Q: The target is a bacterial toxin, or possibly one domain of it.

Target sequence: MYLAIKFSKSAFKHGITEADIRMAFDNVLYDERLDDSDGEEYINARFLLIGFDRNANLLEILYNIIDENTIKVFHAMKCRNIYLPRIKYKEN

Starting antibody Fv: VH: QVQLQQSGPELEKPGASVKISCKASGYTLTGNFMNWVKQSHGKSLEWIGLINTNPGGTSYNQKFRGKATLTVDKSSSTAYMDLLSLTSEDSAVYFCARSFLPWFPFQYWGSGTPVTVSS VL: DIELTQSPAIMSASPGEKVTMTCSASSSRGYIHWYQQKSGTSPKRWIYDTSKLVSGVPGRFSGSGSGNSYSLTISSVEAEDDATYYCQQYDSGSATFGSGTKVEIK

Predicted structure:
């Protein structure tokens, strides 16, 4: 246990299922913090996660950290090619 | 309740190797990051590396590349750290510590495995 | 190559005093966590994401900072706060711990 995962409606707009999103959190390949440009770090912090779904497809997932045990996913889709080079740099 | 049970104290000679185990109870190994931390005399904590228990990807502190190897046995819910070519500088307490995701604080810690390398 | 330097290394305080310790990052990283470790025990998560208290942490603890400089403050120390406090930063697959600040309560 105990990562609680909450979902906004926008998490599903590209047709990725909750089960595949949960699988990607079990199969993480890359992670990154995105929101340093605006200076509102902990209120607006967005995190990118790239992981495998149940069919071994790469998903890109965006989430916020709500508390020490909880995230809220607000975006999920098949991983766009622009992120593939980033995975290469982390896999050393 | 999640619990991380580490193997007992080790006493070794220089040049030997040791394998430290960290057994998780509950659901801790699937979809989780197992971190390893060295605590030397003088109270400093050093992060050694992490293993994503599925699919088994690792990341290491550069200082520990070639010294430590992290593995996991999913069937027994046990993570392992091998320390190679021991020297007296490897004498320390070694902790395993779980995080949900890398950006989270380490929420569960093992009790630590003391390793003593006598010369 | 990232180093987190904590200051002071050791400090003494009497019950009721305000205590502040700092964590300096060698690069302008954000997203600092803090851990409390009492003698002979494993570390415990204490503060996450610079300023957010882990559930059960007393309200006398606070965290602040940005860029290269972060702090942990205890507004009115109590005997149970006798411990070593570590900051931690994670970025891109690597974690780093600070050098630690030992707080001794008289």

A: All structures and outcomes here are computed predictions, untested by experiment.

Q: The first trial is H:Leu29Ser (H: and L: mark the antibody's heavy and light chains, each numbered sequentially; target residues have no prefix). This leucine has no steady target contact. What happens?

A: It scores level with the start, which remains the running best. The serine only grazes Asp26, and although H:Thr30 gains contact with Phe25, no benefit shows.

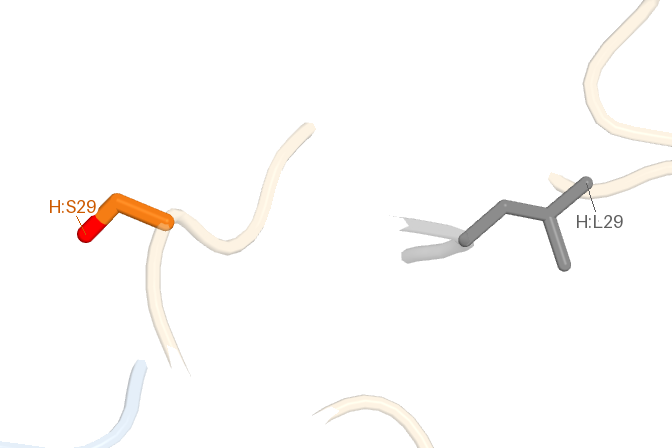
H:Leu29Ser, with the old binder overlaid on the new pose and no target residue near enough to draw (close-ups show old side chains gray, new ones orange and the target blue). Dashes in these pictures mark polar contacts in a single prediction; the text counts only contacts that most of the models share.

Q: What about H:Phe33Val, H:Leu101Val, L:Tyr31Phe and L:Ser51Arg? H:Phe33 rests on Val28, H:Leu101 on Leu3, Phe25, Tyr63 and Ile71, and L:Tyr31 on Arg33, Phe47 and Ile65. L:Ser51 makes no contact.

A: The predicted effect is negative. The pose shifts, H:Val33 loses Val28, H:Val101 keeps only Phe25 and Tyr63, and L:Phe31 loses Ile65. The valines may be too short to cover this hydrophobic surface.

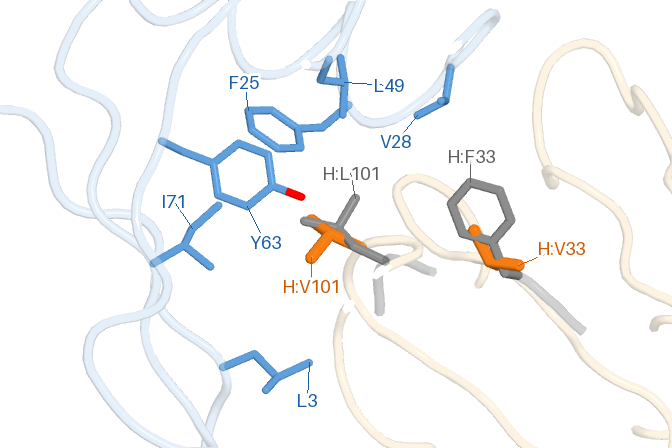
H:Leu101Val and H:Phe33Val with Leu3, Phe25, Val28, Tyr63 and Ile71.

Q: Next come H:Thr30Ser, H:Pro55Ile, H:Trp103Ile and L:Arg29Lys. The tryptophan lies against Asp31, Glu32, Arg33 and Phe47, hydrogen-bonding to Asp31. The proline touches Asn27, the threonine brushes Asp26, and the arginine is free.

A: This set scores above the start and becomes the running best. H:Ile103 keeps those neighbours and bonds to Asp31 through its backbone, H:Ile55 still meets Asn27, and H:Leu101 gains Leu49. A compact residue at H:103 may seat the loop better, though credit cannot be divided.

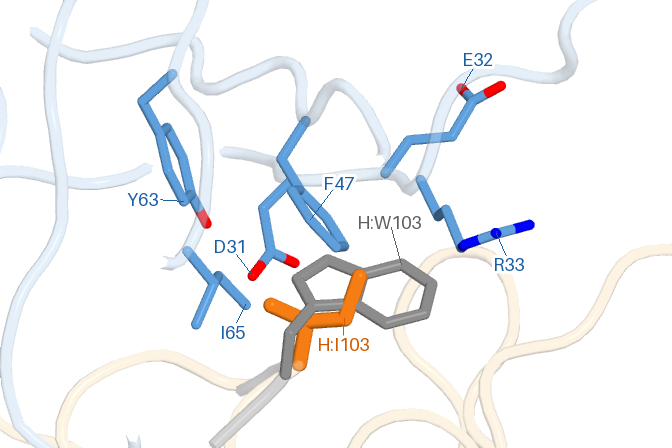
H:Trp103Ile with Asp31, Glu32, Arg33 and Phe47.

Q: How do H:Tyr27Arg and H:Gly31Leu fare? The tyrosine sits against Tyr2, and the glycine skims Phe25 and Asp26.

A: They are predicted to weaken binding. H:Arg27 keeps Tyr2, but H:Leu31 finds no partner, and H:Phe100 loses Met1, Tyr2 and Asn69. New hydrogen bonds elsewhere apparently fail to repay that lost packing.

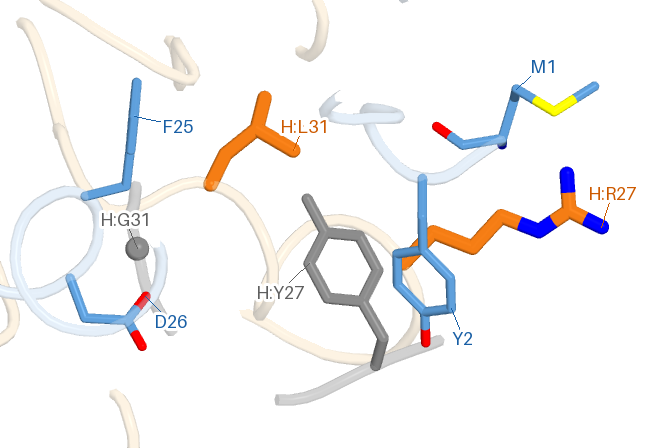
H:Tyr27Arg and H:Gly31Leu with Met1, Tyr2, Phe25 and Asp26.

Q: And H:Gln107Asp with L:Gly93Lys? The glutamine lightly touches Met1 and Asn69, the glycine Tyr89.

A: The predicted effect is positive, and both join the running best. L:Lys93 lies against Tyr89, while H:Asp107 has no steady contact and L:Tyr90 loses its bond to Asp31. Lysine's long chain suits an aromatic neighbour, which may help, but neither change is tested alone.

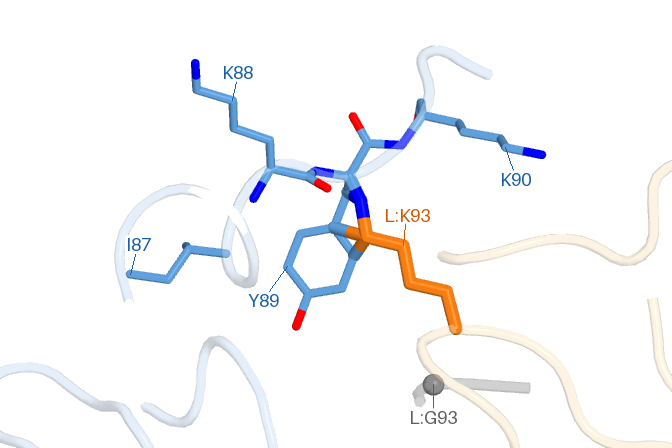
L:Gly93Lys with Ile87, Lys88, Tyr89 and Lys90.

Q: Consider H:Phe100Met, H:Phe104Val, L:Tyr31Arg and L:Tyr48Phe. H:Phe100 covers Met1, Tyr2, Leu3 and Asn69; H:Phe104 covers Leu3, Tyr63, Ile65 and Ile71. L:Tyr31 meets Arg33, while L:Tyr48 lines Asp67 and Glu68, bonding to the latter's backbone.

A: The variant scores far below the running best, with no reliable placement on the target. Removing central rings while putting a positive charge beside Arg33 is a plausible cause.

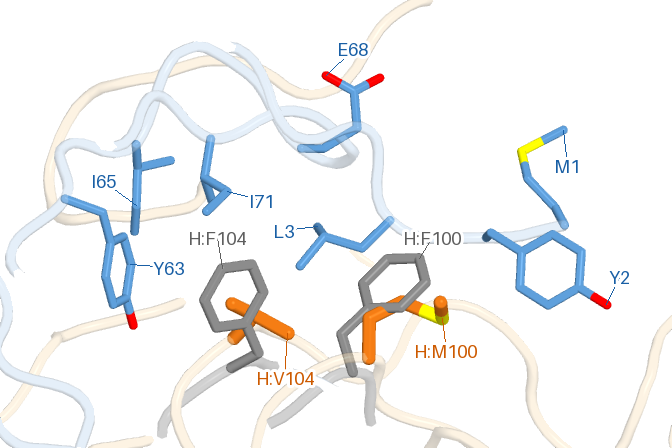
H:Phe100Met and H:Phe104Val with Met1, Tyr2, Leu3, Tyr63, Ile65 and Ile71.

Q: What of H:Leu101Tyr, H:Ile103Tyr, L:Ser28His and L:Asp49Glu? The leucine contacts Phe25, Val28, Leu49 and Tyr63, and the isoleucine Asp31 through Arg33 plus Phe47. The serine grazes Asp35; the aspartate forms a salt bridge with Arg33.

A: Predicted binding weakens greatly. H:Tyr101 bonds to Phe25's backbone but loses Tyr63, H:Tyr103 lacks the Asp31 bond, and L:Glu49 trades the salt bridge for Ile65. The added rings may crowd the heavy chain's third binding loop, CDR-H3.

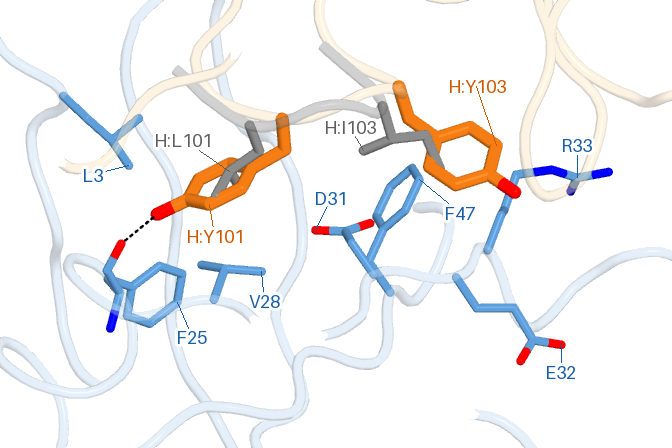
H:Ile103Tyr and H:Leu101Tyr with Leu3, Phe25, Val28, Asp31, Arg33 and Phe47.

Q: Then come H:Gly26Ala, H:Tyr27Lys, L:Asp49Arg and L:Lys93Arg. The heavy-chain pair sits loosely by Met1, the tyrosine also by Tyr2. L:Asp49 pairs with Arg33, and L:Lys93 with Tyr89.

A: The predicted effect is strongly negative. L:Arg49 bonds to the backbones of Tyr42 and Ile65, L:Arg93 moves to Lys90, and H:Ile103 loses packing with Asp31 and Glu32. Reversing the charge near Arg33 may disturb this region.

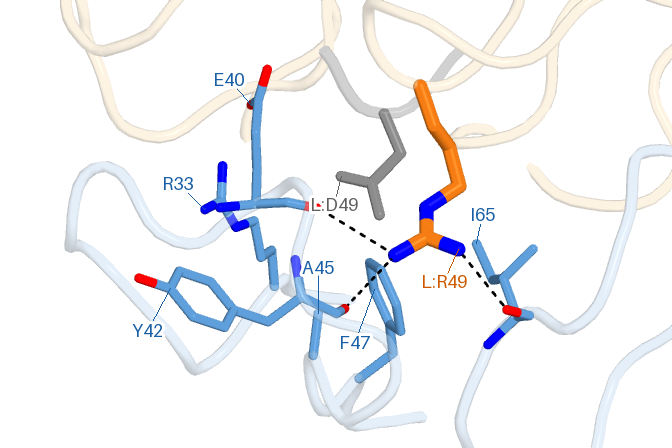
L:Asp49Arg with Arg33, Tyr42, Phe47 and Ile65.

Q: How about H:Phe104Tyr and H:Tyr108Thr? The phenylalanine sits among Leu3, Tyr63, Ile65 and Ile71; the tyrosine just reaches Met1.

A: Together they score below the running best. H:Tyr104 bonds to the backbones of Asp67 and Thr70 but leaves Tyr63, H:Thr108 makes no contact, and H:Ile103 loses its Asp31 bond. Satisfying the new hydroxyl may pull the loop out of position.

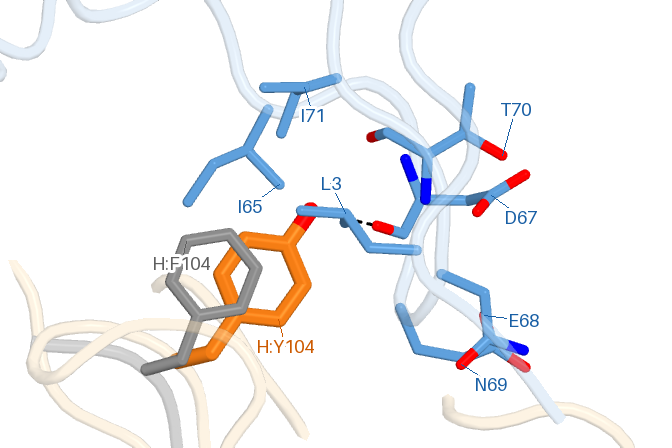
H:Phe104Tyr with Leu3, Ile65, Asp67, Thr70 and Ile71.

Q: And H:Phe100Met with H:Phe104Asn? These rings flank Leu3, one toward Met1 and Tyr2, the other toward Tyr63, Ile65 and Ile71.

A: The pair is predicted to weaken binding sharply. H:Met100 retains only Tyr2 and Leu3, and H:Asn104 holds nothing steadily. A small polar amide probably cannot replace a ring on this hydrophobic patch, though the methionine may share the blame.

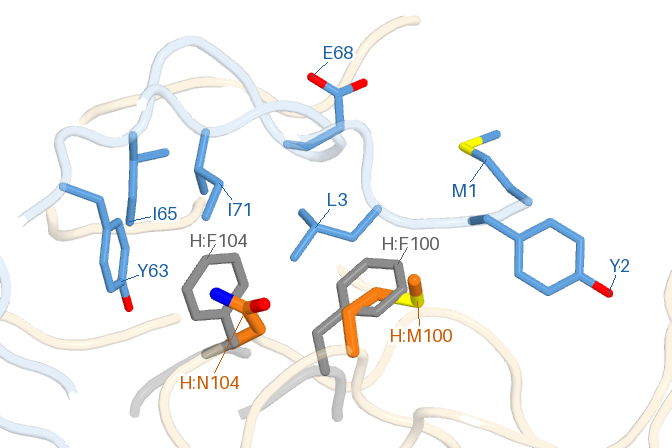
H:Phe100Met and H:Phe104Asn with Met1, Tyr2, Leu3, Tyr63, Ile65 and Ile71.

Q: What does H:Asn32Asp do? This asparagine has no steady target partner.

A: It is predicted to strengthen binding and enters the running best. The aspartate has no partner either, so contacts do not explain the gain.

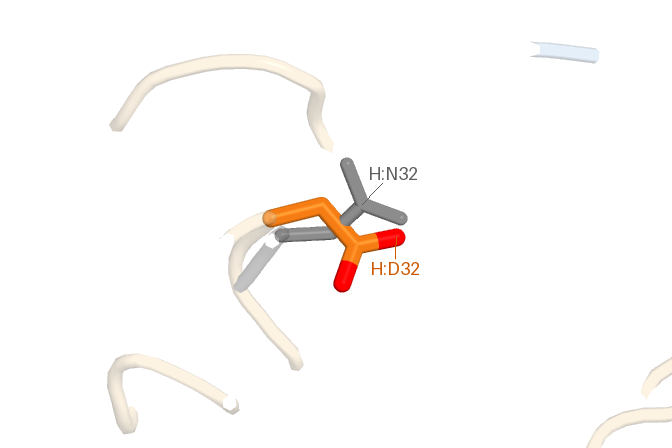
H:Asn32Asp, with no target residue near enough to draw.

Q: What about H:Asn52Phe, where the asparagine skims Asp26, Asn27 and Val28?

A: It scores below the running best. The ring presses against those residues, but H:Asn54 and H:Ile55 both lose Asn27. Its bulk seems to displace useful neighbours.

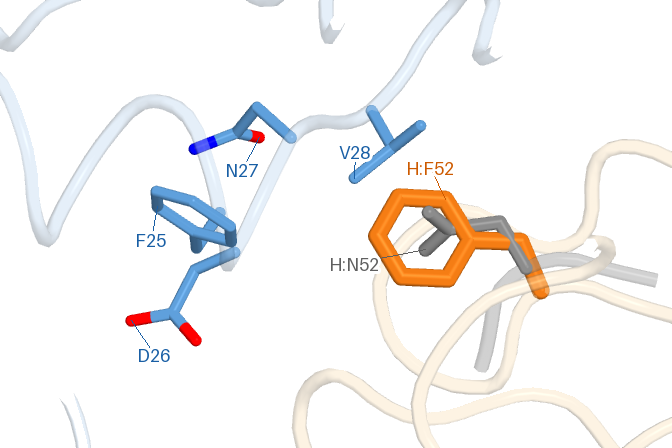
H:Asn52Phe with Asp26, Asn27 and Val28.

Q: Take H:Arg98Leu, H:Leu101Asp, L:Val54His and L:Lys93Phe. The arginine bonds to Met1's backbone, and the leucine contacts Phe25, Leu49 and Tyr63. The valine brushes Glu68, the lysine Leu29, Ile87 and Tyr89.

A: The predicted effect is severely negative, and no dependable complex emerges. Burying aspartate among hydrophobic residues is a likely culprit, although losing the Met1 bond could contribute.

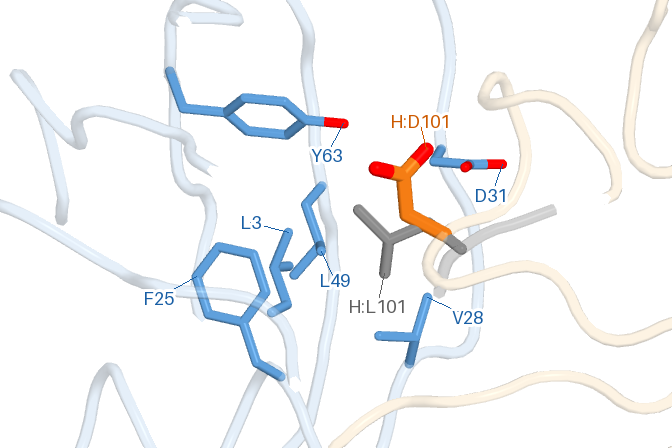
H:Leu101Asp, overlaid on the earlier design's pose, with Phe25, Leu49 and Tyr63.

Q: And L:Ser55Arg? The serine hydrogen-bonds to Glu68 through both backbone and side chain.

A: The predicted effect is neutral, so the running best stands. Arginine keeps the backbone bond and forms a salt bridge with Glu68, perhaps worth no more than the bond it replaces.

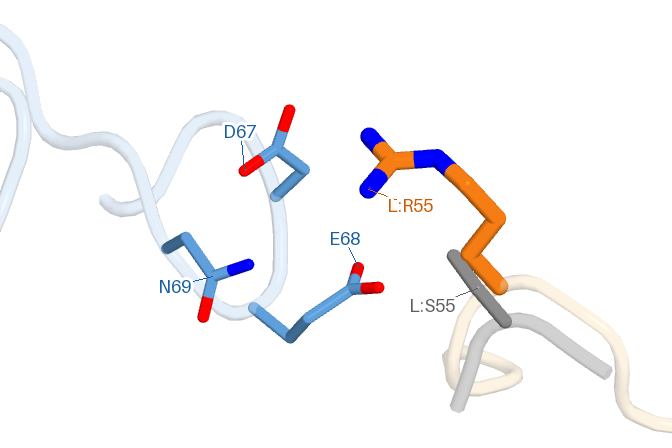
L:Ser55Arg with Asp67, Glu68 and Asn69.

Q: How do H:Gly31Arg, H:Pro102Tyr, H:Ile103Arg and L:Lys52Phe fare? The proline rests on Asp31, and the isoleucine bonds to it while touching Glu32, Arg33 and Phe47. The glycine grazes Phe25 and Asp26, the lysine Ile65.

A: They score far below the running best. The pose moves, and although H:Tyr102 bonds to Asp31 and L:Phe52 meets Tyr42, H:Arg103 keeps only Phe47. Losing proline's rigidity and adding a positive charge near Arg33 may unseat the loop.

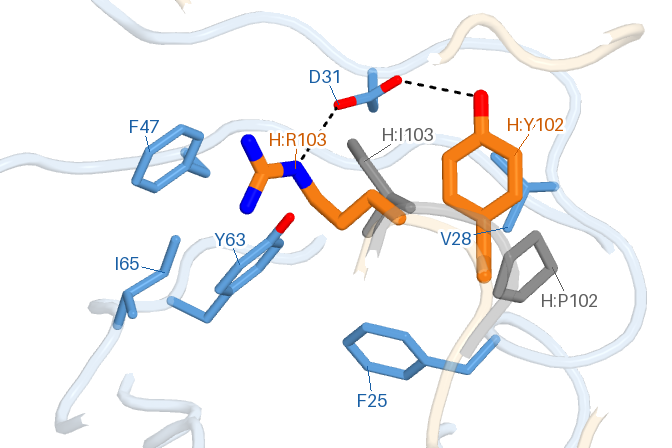
H:Ile103Arg and H:Pro102Tyr with Val28, Asp31 and Phe47, the old binder overlaid on the new pose.

Q: Next are H:Ser30Met, H:Leu101Ile, L:Tyr48Leu and L:Asp49Leu. The serine brushes Tyr2 and Asp26, and the leucine contacts Phe25, Leu49 and Tyr63. The tyrosine lines Asp67 and bonds to Glu68's backbone; the aspartate pairs with Arg33.

A: The variant scores about even and is not kept. H:Ile101 still covers Phe25 and Leu49, L:Leu48 retains its packing without the bond, and L:Leu49 swaps the salt bridge for Tyr42, Phe47 and Ile65. Hydrophobic contact may offset the lost polar links.

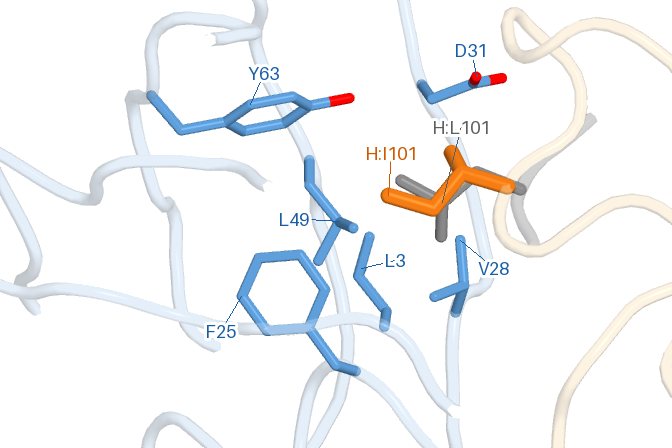
H:Leu101Ile with Leu3, Phe25, Asp31 and Leu49.

Q: What about H:Ile103Val alone? The isoleucine spans Asp31, Glu32, Arg33 and Phe47, with its backbone bonded to Asp31.

A: Predicted binding is essentially unchanged, and isoleucine stays. Valine loses Arg33 but preserves the rest, suggesting the extra carbon matters little.

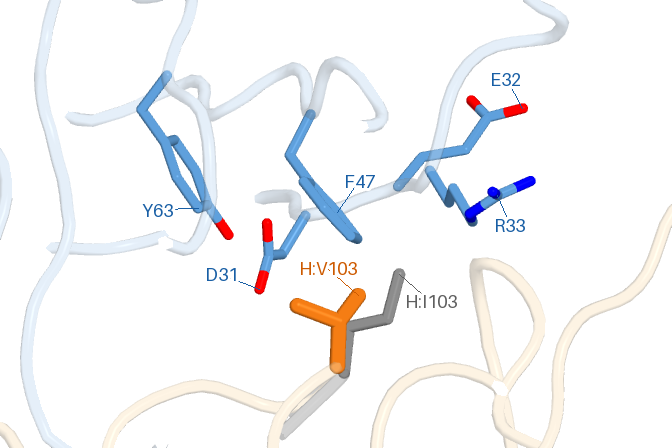
H:Ile103Val with Asp31, Glu32, Arg33 and Phe47.

Q: And H:Ser59Leu with L:Tyr48Glu? The serine just reaches Glu91; the tyrosine lies along Asp67 and Glu68, bonding to the latter's backbone.

A: The predicted effect is heavily negative, leaving no trustworthy pose. Glutamate is probably repelled by these acidic residues, though its effect is not isolated.

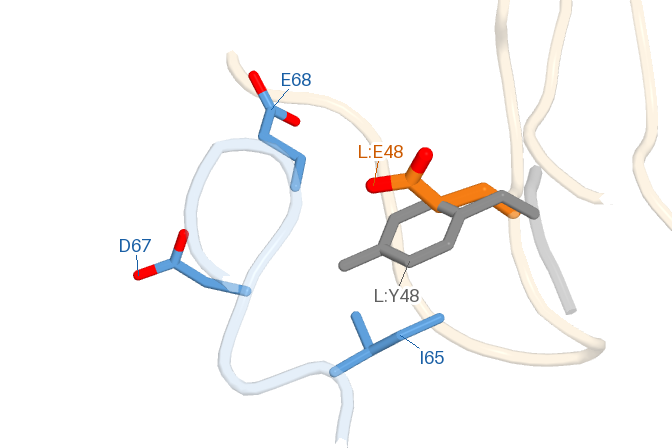
L:Tyr48Glu with Ile65, Asp67 and Glu68.

Q: Which design is best overall?

A: The one carrying H:Thr30Ser, H:Asn32Asp, H:Pro55Ile, H:Trp103Ile, H:Gln107Asp, L:Arg29Lys and L:Gly93Lys. It scores far above the start, with a confidently predicted interface.

Final sequence: VH: QVQLQQSGPELEKPGASVKISCKASGYTLSGDFMNWVKQSHGKSLEWIGLINTNIGGTSYNQKFRGKATLTVDKSSSTAYMDLLSLTSEDSAVYFCARSFLPIFPFDYWGSGTPVTVSS VL: DIELTQSPAIMSASPGEKVTMTCSASSSKGYIHWYQQKSGTSPKRWIYDTSKLVSGVPGRFSGSGSGNSYSLTISSVEAEDDATYYCQQYDSKSATFGSGTKVEIK

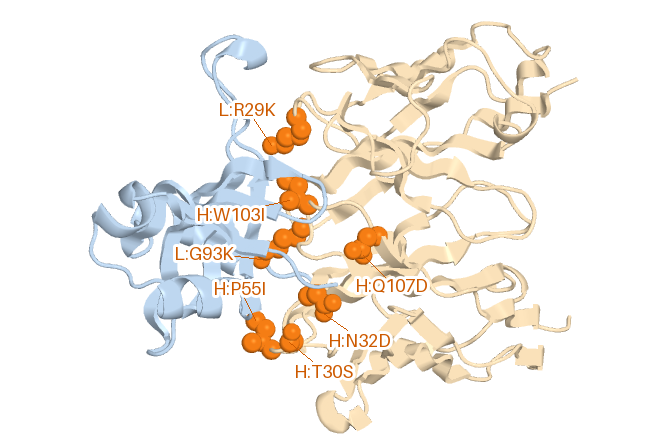
The final complex, with the target pale blue, the binder pale orange and changed side chains as orange spheres.

Q: What does this target want from a binder?

A: The predictions favor a hydrophobic CDR-H3: phenylalanine at H:100 against Met1 through Leu3, leucine or perhaps isoleucine at H:101 against Phe25 and Leu49, and phenylalanine at H:104 against Tyr63, Ile65 and Ile71. Between them, they favor keeping H:Pro102, with isoleucine or valine at H:103 bonding to Asp31 through its backbone.

Around that core, they favor a small residue at H:52 so that H:Asn54 reaches Asn27, aspartate at H:32, an uncharged L:48 beside Asp67 and Glu68, and aspartate or perhaps leucine at L:49.

They argue against polar or charged residues in the hydrophobic core, positive charge near Arg33, and negative charge near Glu68, though that evidence comes from combined changes. Extra hydrogen bonds do not appear worth disturbing the packing.